Student: The target is the stress-response A/B barrel domain-containing protein from Fusarium, and the binder is a nanobody, each numbered sequentially along the chain shown.
Target sequence: MANRIHRITMFKMPSKDDQAVLLEQYNKLSANQQKDGKPYILSMVVGAADEDARSQGYHFVSKTEFASMEDMKYYDDECKAHNDLKTAVKTLGVQGVLTIYFKPQAIGGVDNA
Starting nanobody: QVQLVESGGGSVQAGGSLRLSCAASGNIPSVPVVGWFRQGPGKEREGVASIFTEVGAKYYTDSVKGRFTISQDNAKNTIYLQMNSLKPEDTAMYFCAGQRFAWSTYFPESDVDYWGRGTQVTVSS

Backbone model:
């Protein structure tokens, strides 16, 4: 858990219809993701952003967790389920994508105490 | 609509250098990742180098690190690949490629939206 790679991907995607399509694609990704026949994405949380001026035009976010940099590289380069999502995104009105990943340096909250 | 045209290919002896150019007929800043693929005889096409056009961050596959340099010239709407210390194994058709989204640091072929027609590089021993 503490050694996981955490990844956030955010989308500038003003069309709510497109956001609903993207959400369904993430549901398919969650169901179909596999490495050597086994699920490998340790956590996936996805949603449309609530309206807020501080969002700076980002409308949709996914947060994923991986056991290693190798698994995240597989997700980016080889995972069929993720490649299917990328293909679907090409048909949507996406104006930008931002990705950040990190290893936790501090962990907190009442659920993690 | 982005169109990519490569130039600068040719034949060179091992240890030599070549500089490839990729001219874009669209607005390169609107293509977040641009770079180069190559396909050698009987091999699958592979990513070689890429540049994140807005910030200038660069990626290289391991086999070319320290020998190849990717760069951009926004005034000329052009991406370059300087290839030094060329080896026979670098012999390939080289393709300029652009991606609408920066999904991966490693420039996988599945993320490419725009392809050039390619330019041949031949490195003789």
Structures and binding outcomes alike are computed, taken from a model's own rating of the interface, not measured. The first mutant combines S104V and V112I, both in CDR3. In the parent, Ser104 packs against the target's helical Asp76 and hydrogen-bonds Asp77, while Val112 only grazes the target's Lys90. What does the pair do to the interaction with the target?

Tutor: It is predicted to loosen it, so the parent stays. The model does not settle on a reliable placement for either new side chain, so there are no new contacts to read. A likely factor is that valine's side chain cannot hydrogen-bond Asp77 as serine does, but the two substitutions came together and the blame can't be divided.

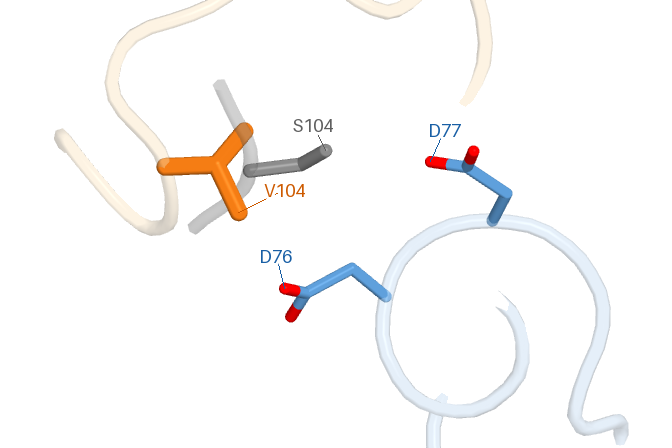
Close-up of S104V, with the old side chain in gray, the new one in orange and the target's Asp76 and Asp77 in blue. The close-ups each come from a single predicted structure, whose polar contacts are dashed; some don't hold up in repeat predictions, and the text doesn't count them.

Student: Next is D111Q, also in CDR3. Asp111 packs on the target's Lys86 and forms a salt bridge with it. How does the mutant stack up against the parent on binding?

Tutor: Behind it, by the prediction, and the parent is kept. Gln111 has no dependable modelled position. Glutamine is polar but uncharged, so the probable cost is the salt bridge to Lys86.

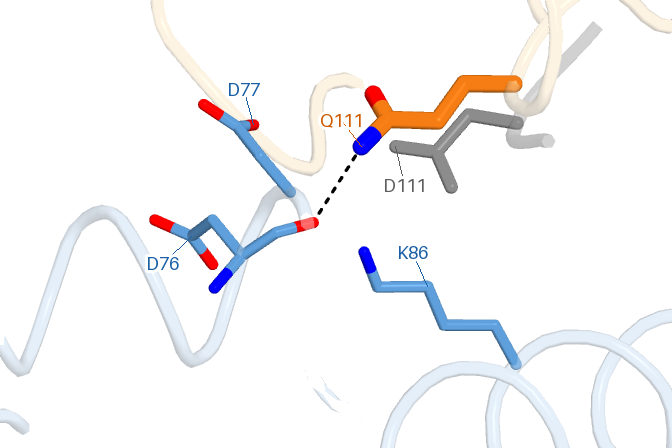
Close-up of D111Q, with the target's Asp76, Asp77 and Lys86.

Student: Now Y106R. Tyr106 in CDR3 packs on the target's Lys73 and does little else. Does binding to the target drop?

Tutor: No, it is predicted to climb, and Arg106 goes into the parent. The arginine still packs on Lys73, hydrogen-bonds that residue's backbone, and adds a salt bridge with the target's Asp77. The binder's Pro108 loses its packing on Asp77 along the way. The gain plausibly comes from placing a positive charge beside an acidic residue, which tyrosine could not do.

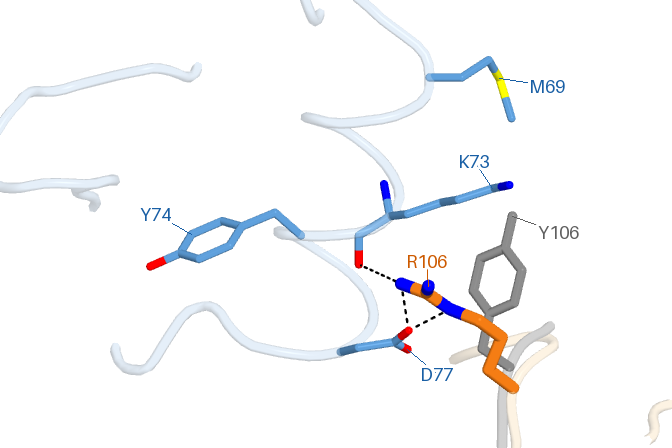
Close-up of Y106R, with the target's Met69, Lys73, Tyr74 and Asp77.

Student: From that parent, R106K is paired with P108L. Arg106 has the contacts you just described, and Pro108 now hardly reaches the target's Asp77. Does the pair improve binding, or is it a liability?

Tutor: It is predicted to improve binding, so both substitutions are carried forward. Lys106 gives up the contacts with Lys73 but keeps the salt bridge with Asp77 and packs on it. Leu108 now packs on Asp77 too, and the backbone of the binder's Val112 gains a hydrogen bond to the target's Lys90. Keeping the positive charge while adding a greasy side chain that reaches the surface may explain the gain, though nothing here says which substitution matters more.

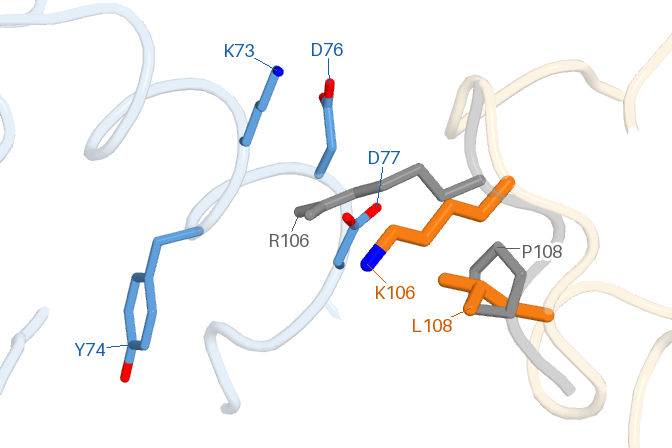
Close-up of R106K and P108L, with the target's Lys73, Tyr74, Asp76 and Asp77.

Student: The next mutant joins F101Y and S104R. Phe101 in CDR3 sits against the target's Val89, Val94, Gly96 and Val97. Ser104 still packs on Asp76 and hydrogen-bonds Asp77. Is this mutant worse at binding the target than the parent?

Tutor: Yes, far worse in the model's estimate, and the parent is unchanged. Neither new side chain gets a trustworthy placement. One possibility is that arginine is too large for the place of a small serine, but F101Y changed at the same moment, so the loss can't be pinned on either.

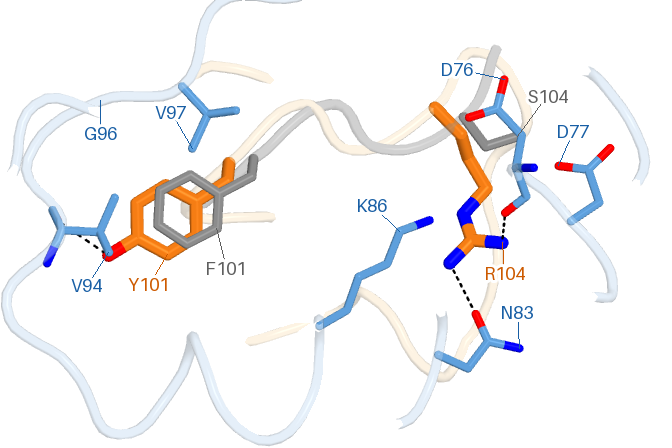
Close-up of F101Y and S104R, with the target's Asp76, Asp77, Asn83, Lys86, Val94, Gly96 and Val97.

Student: I28V moves to CDR1. Ile28 has no steady contact with the target. What does the substitution do to the interaction?

Tutor: Nothing notable; the interaction is predicted to hold, and the parent keeps Ile28. Val28 makes no steady contact either. Swapping one greasy side chain for a slightly smaller one, away from the target, would be expected to matter little.

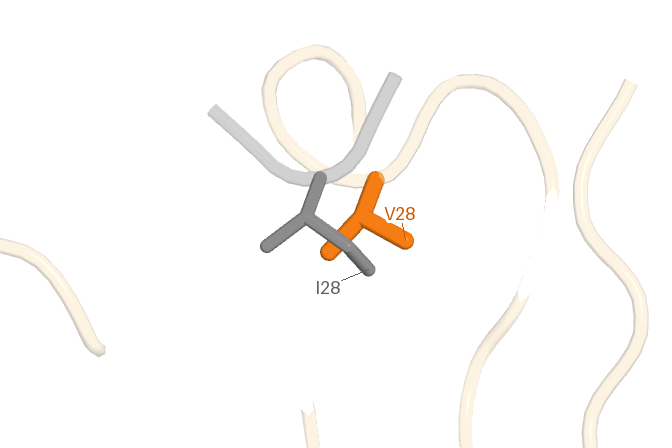
Close-up of I28V, with no target residue near enough to be drawn.

Student: Back in CDR3, L108Y replaces the leucine that packs on the target's Asp77. How does it compare with the parent on binding?

Tutor: Well behind it, as modelled, so Leu108 stays. Tyr108 still packs on Asp77 and even adds a hydrogen bond to it. The listed contacts therefore don't explain the drop. Tyrosine's greater bulk may suit this spot poorly, but that is only a guess.

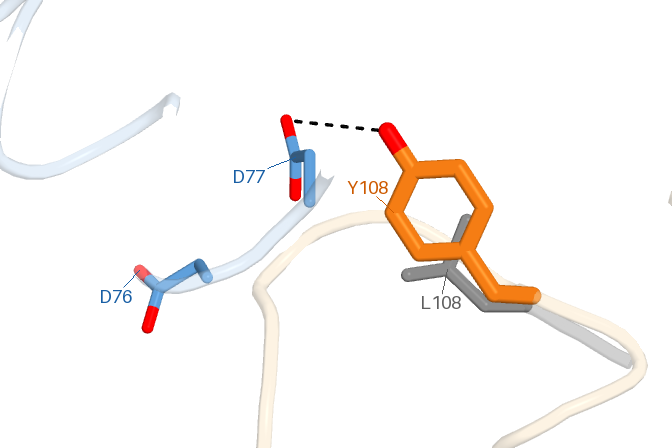
Close-up of L108Y, with the target's Asp76 and Asp77.

Student: R100K and D111E come together. Arg100 hydrogen-bonds the backbone of the target's Lys90 and Val94, and Asp111 holds its salt bridge with Lys86. Both substitutions keep the charge. Does binding drop?

Tutor: Yes, it is predicted to drop a long way, and the parent stands. Lys100 has no steady contact with the target, while Glu111 keeps the salt bridge and packs on Lys86. Ser104's hydrogen bond to Asp77 also disappears. Losing arginine's hydrogen bonds could well hurt, but this mutant alone can't separate that from the effect of the longer acid.

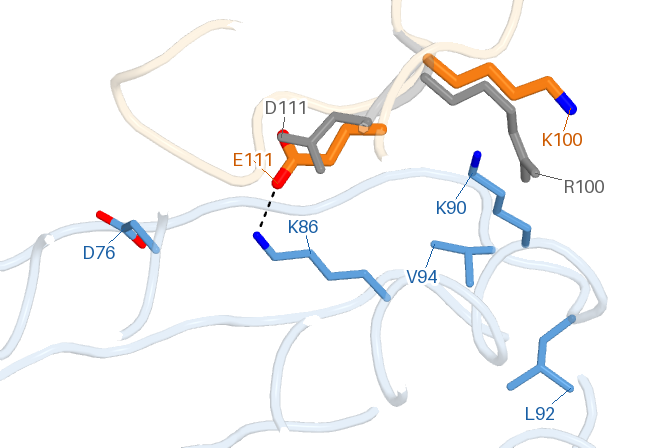
Close-up of D111E and R100K, with the target's Asp76, Lys86, Lys90, Leu92 and Val94.

Student: D113Q is next. In this parent, Asp113 in CDR3 only just meets the target's Lys90, though the starting design showed a salt bridge there. Does the substitution improve binding, or is it a liability?

Tutor: It's a predicted liability, and Asp113 is retained. Gln113 makes the same slight contact with Lys90, so contacts alone say little. The likeliest difference is charge: aspartate puts a negative charge near a lysine, and glutamine does not.

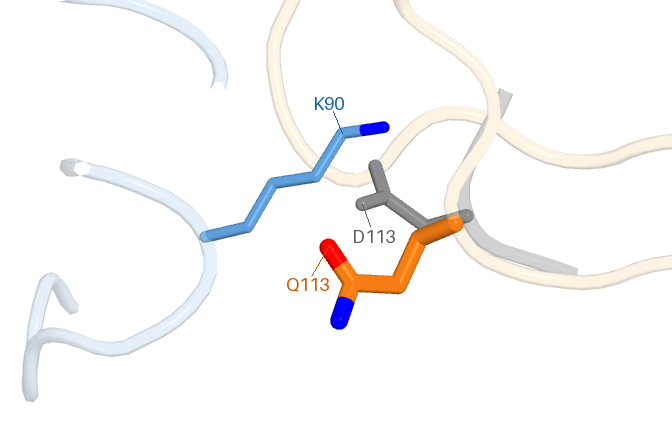
Close-up of D113Q, with the target's Lys90.

Student: L108K tries a positive charge where Leu108 packs on the target's Asp77. Is it worse than the parent at binding the target?

Tutor: Yes, it is worse by the prediction, and leucine remains. Lys108 packs on Asp77 and hydrogen-bonds its backbone, but it also brings its charge close to the target's Lys86. Repulsion between those two positive charges is a reasonable explanation.

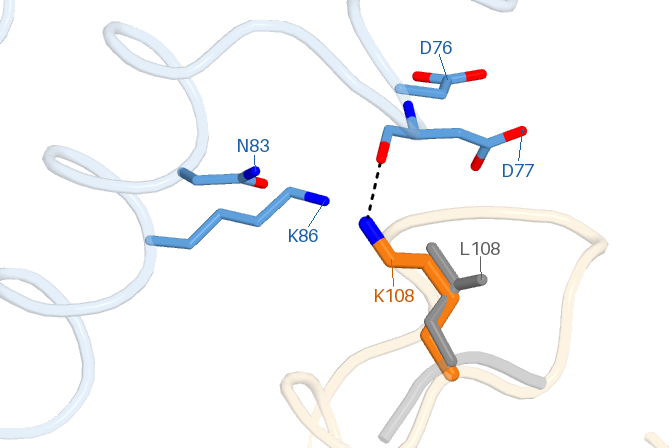
Close-up of L108K, with the target's Asp76, Asp77, Asn83 and Lys86.

Student: S110K and D111N arrive as a pair. Ser110's backbone hydrogen-bonds the target's Lys90, and Asp111 has the salt bridge with Lys86. What happens to the interaction?

Tutor: The model expects it to loosen, so neither substitution is kept. Lys110 retains the backbone hydrogen bond, packs on the target's Asn83 and hydrogen-bonds the backbone of Asp77. Asn111, though, has only a faint contact with Lys86. Elsewhere, the binder's Trp103 loses its packing on the target's Phe11, and Val112 its backbone hydrogen bond to Lys90. Loss of the negative charge at 111 probably contributes, but the share owed to S110K is unknown.

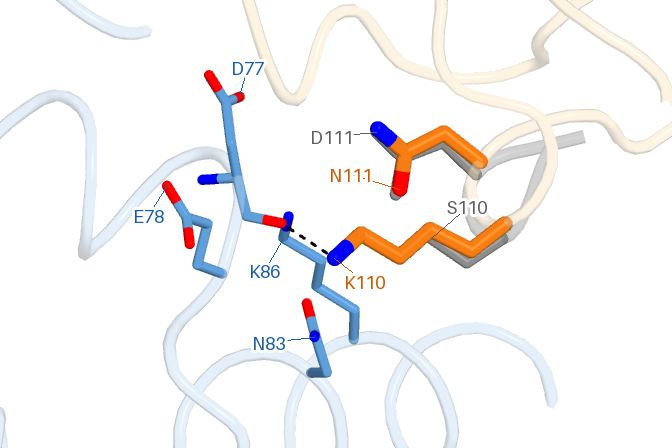
Close-up of S110K and D111N, with the target's Asp77, Glu78, Asn83 and Lys86.

Student: D111W puts a large aromatic ring where Asp111 pairs with the target's Lys86. How does that mutant rank against the parent?

Tutor: Far behind it in predicted binding; Asp111 stays. Trp111 packs on Asn83 and Lys86, yet the salt bridge is gone, as is Val112's backbone hydrogen bond to Lys90. More packing surface does not appear to make up for the lost charge pairing.

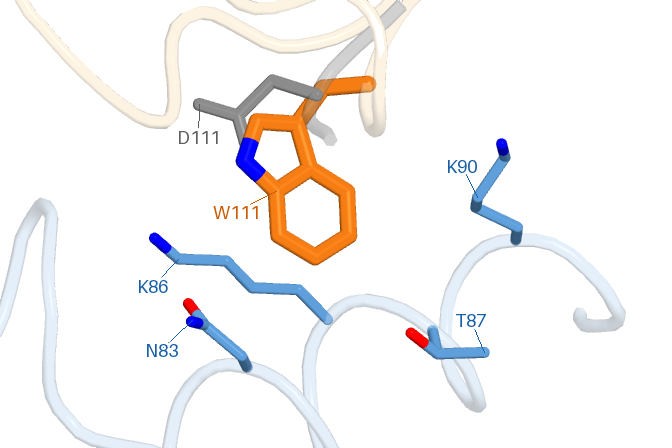
Close-up of D111W, with the target's Asn83, Lys86, Thr87 and Lys90.

Student: T53I is in CDR2, where Thr53 has no steady contact with the target. Does binding drop?

Tutor: No, it is predicted to hold steady, and the parent keeps Thr53. Ile53 finds no steady contact either, so trading a polar side chain for a greasy one has little to act on here.

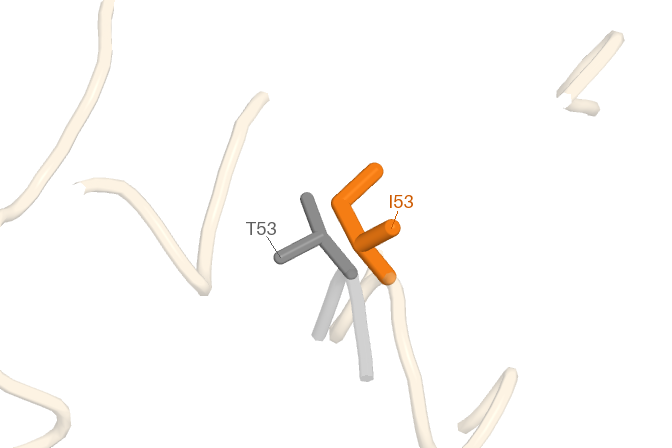
Close-up of T53I, with no target residue near enough to be drawn.

Student: D111E now appears alone, against the same Asp111 and its salt bridge with Lys86. Is it an improvement or a liability?

Tutor: A serious liability, according to the model, and the parent is untouched. Glu111 keeps the salt bridge and packs on Lys86, so the contacts don't account for the loss. Glutamate is one carbon longer, and that extra length may fit badly. It also shows that D111E by itself is enough for a large predicted drop, leaving the role of R100K in the earlier pair open.

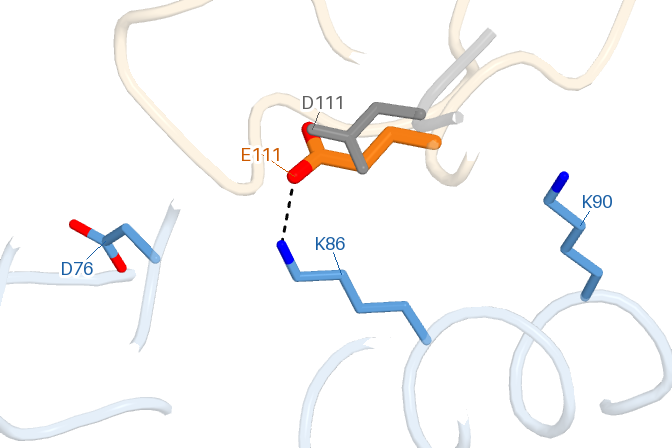
Close-up of D111E, with the target's Asp76, Lys86 and Lys90.

Student: F101V shrinks the aromatic side chain that packs on the target's Val89, Val94, Gly96 and Val97. Is the mutant worse than the parent at binding?

Tutor: No, it is predicted to be better, and Val101 joins the parent. Val101 itself touches only Val97, but its neighbors gain: Arg100 hydrogen-bonds the backbone of the target's Leu92, and Trp103 packs on Leu85. The smaller side chain may leave room for those two to settle closer.

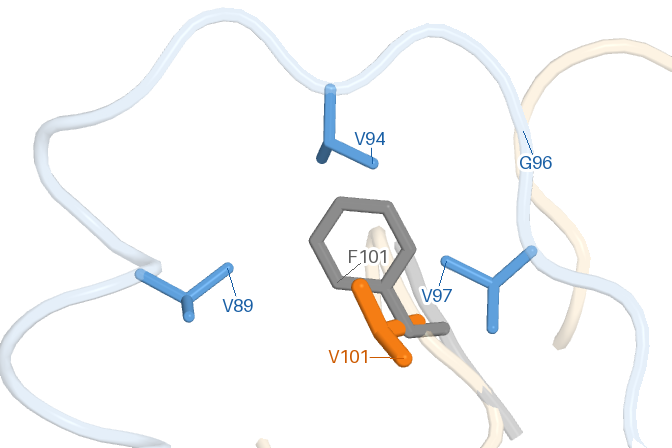
Close-up of F101V, with the target's Val89, Val94, Gly96 and Val97.

Student: V101Y then restores an aromatic ring where Val101 packs on the target's Val97. What does it do to the interaction?

Tutor: It is predicted to loosen it, so Val101 stays. Tyr101 packs on Val89, Val94 and Val97 and hydrogen-bonds the backbone of Val94, more than valine manages itself. But Arg100 loses its hydrogen bond to Leu92 and Trp103 its packing on Leu85. That fits the idea that bulk at 101 costs the neighbors their contacts.

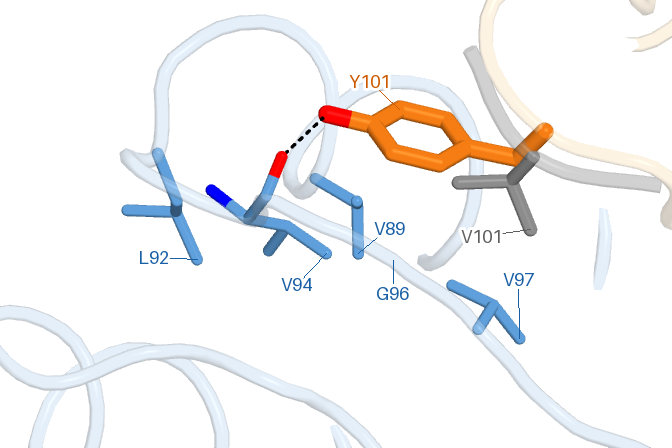
Close-up of V101Y, with the target's Val89, Leu92, Val94, Gly96 and Val97.

Student: L108Y returns, this time with D113M. Leu108 packs on the target's Asp77, and Asp113 lies at the edge of Lys90. Where does this mutant stand relative to the parent?

Tutor: Far behind it on predicted binding, and the parent survives. Tyr108 packs on Asp77, Met113 packs on Lys90, and Arg100 gains a hydrogen bond to the backbone of Val94, so the contacts again don't explain the fall. L108Y alone was already a large predicted loss in the earlier parent, so it may well dominate here; what D113M adds is unclear.

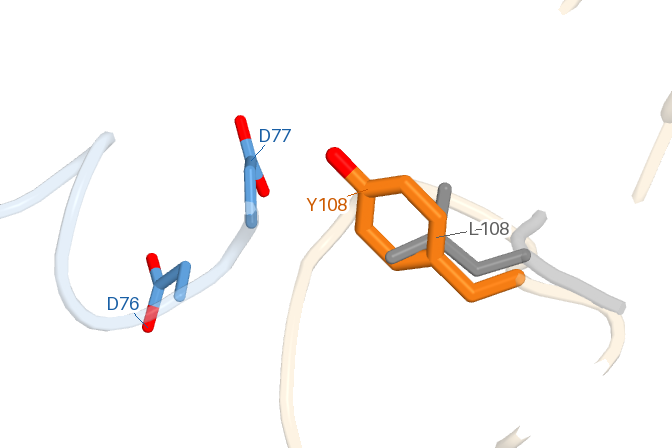
Close-up of L108Y, with the target's Asp76 and Asp77.

Student: Which design finishes best, then?

Tutor: The parent from F101V, which carries F101V, Y106K and P108L relative to the start. It is predicted to bind far better than the starting design, with moderate confidence in its modelled interface.
Final design: QVQLVESGGGSVQAGGSLRLSCAASGNIPSVPVVGWFRQGPGKEREGVASIFTEVGAKYYTDSVKGRFTISQDNAKNTIYLQMNSLKPEDTAMYFCAGQRVAWSTKFLESDVDYWGRGTQVTVSS

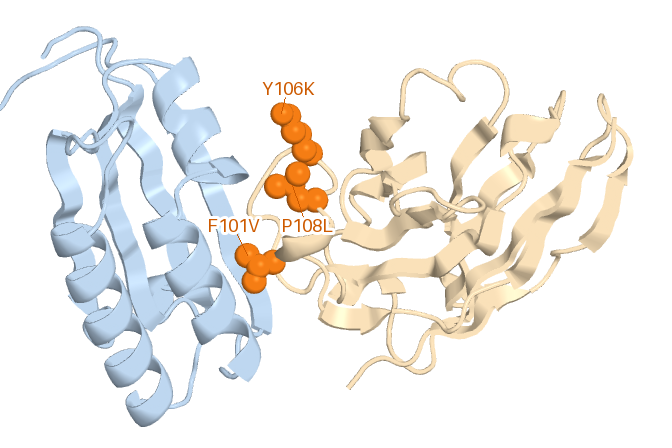
The whole final complex, with the target in pale blue, the binder in pale orange and the side chains that differ from the start as orange spheres.

Student: What does this target want from a binder?

Tutor: The predictions favor a CDR3 that matches charges along the target's helical Asp77, Lys86 and Lys90 while keeping its greasy residues compact. Position 106 favors a positive side chain facing Asp77. Position 111 favors aspartate specifically: glutamine, tryptophan and even glutamate all fare worse, and asparagine does too in a pair, so negative charge alone is not enough. At 113, aspartate is preferred over glutamine near Lys90.

Position 108 favors leucine over tyrosine or lysine, though its advantage over proline was seen only alongside R106K. Position 101 favors small, greasy valine over phenylalanine or tyrosine, apparently because Arg100 and Trp103 then make better contacts. Trp103 packs on Phe11, Leu85, Lys86 and Val89 and was never varied, so it is sensible to leave it alone. Keeping Ser104 and Arg100 is also prudent, but their replacements were only tried in pairs.

What to avoid is extra bulk at 101, 108 or 111, and positive charge at 108 near Lys86. Counting contacts is a poor guide, since several losing mutants gained some. The single substitutions tried in CDR1 and CDR2, at positions without steady contact, changed almost nothing, so the predictions favor spending effort on CDR3.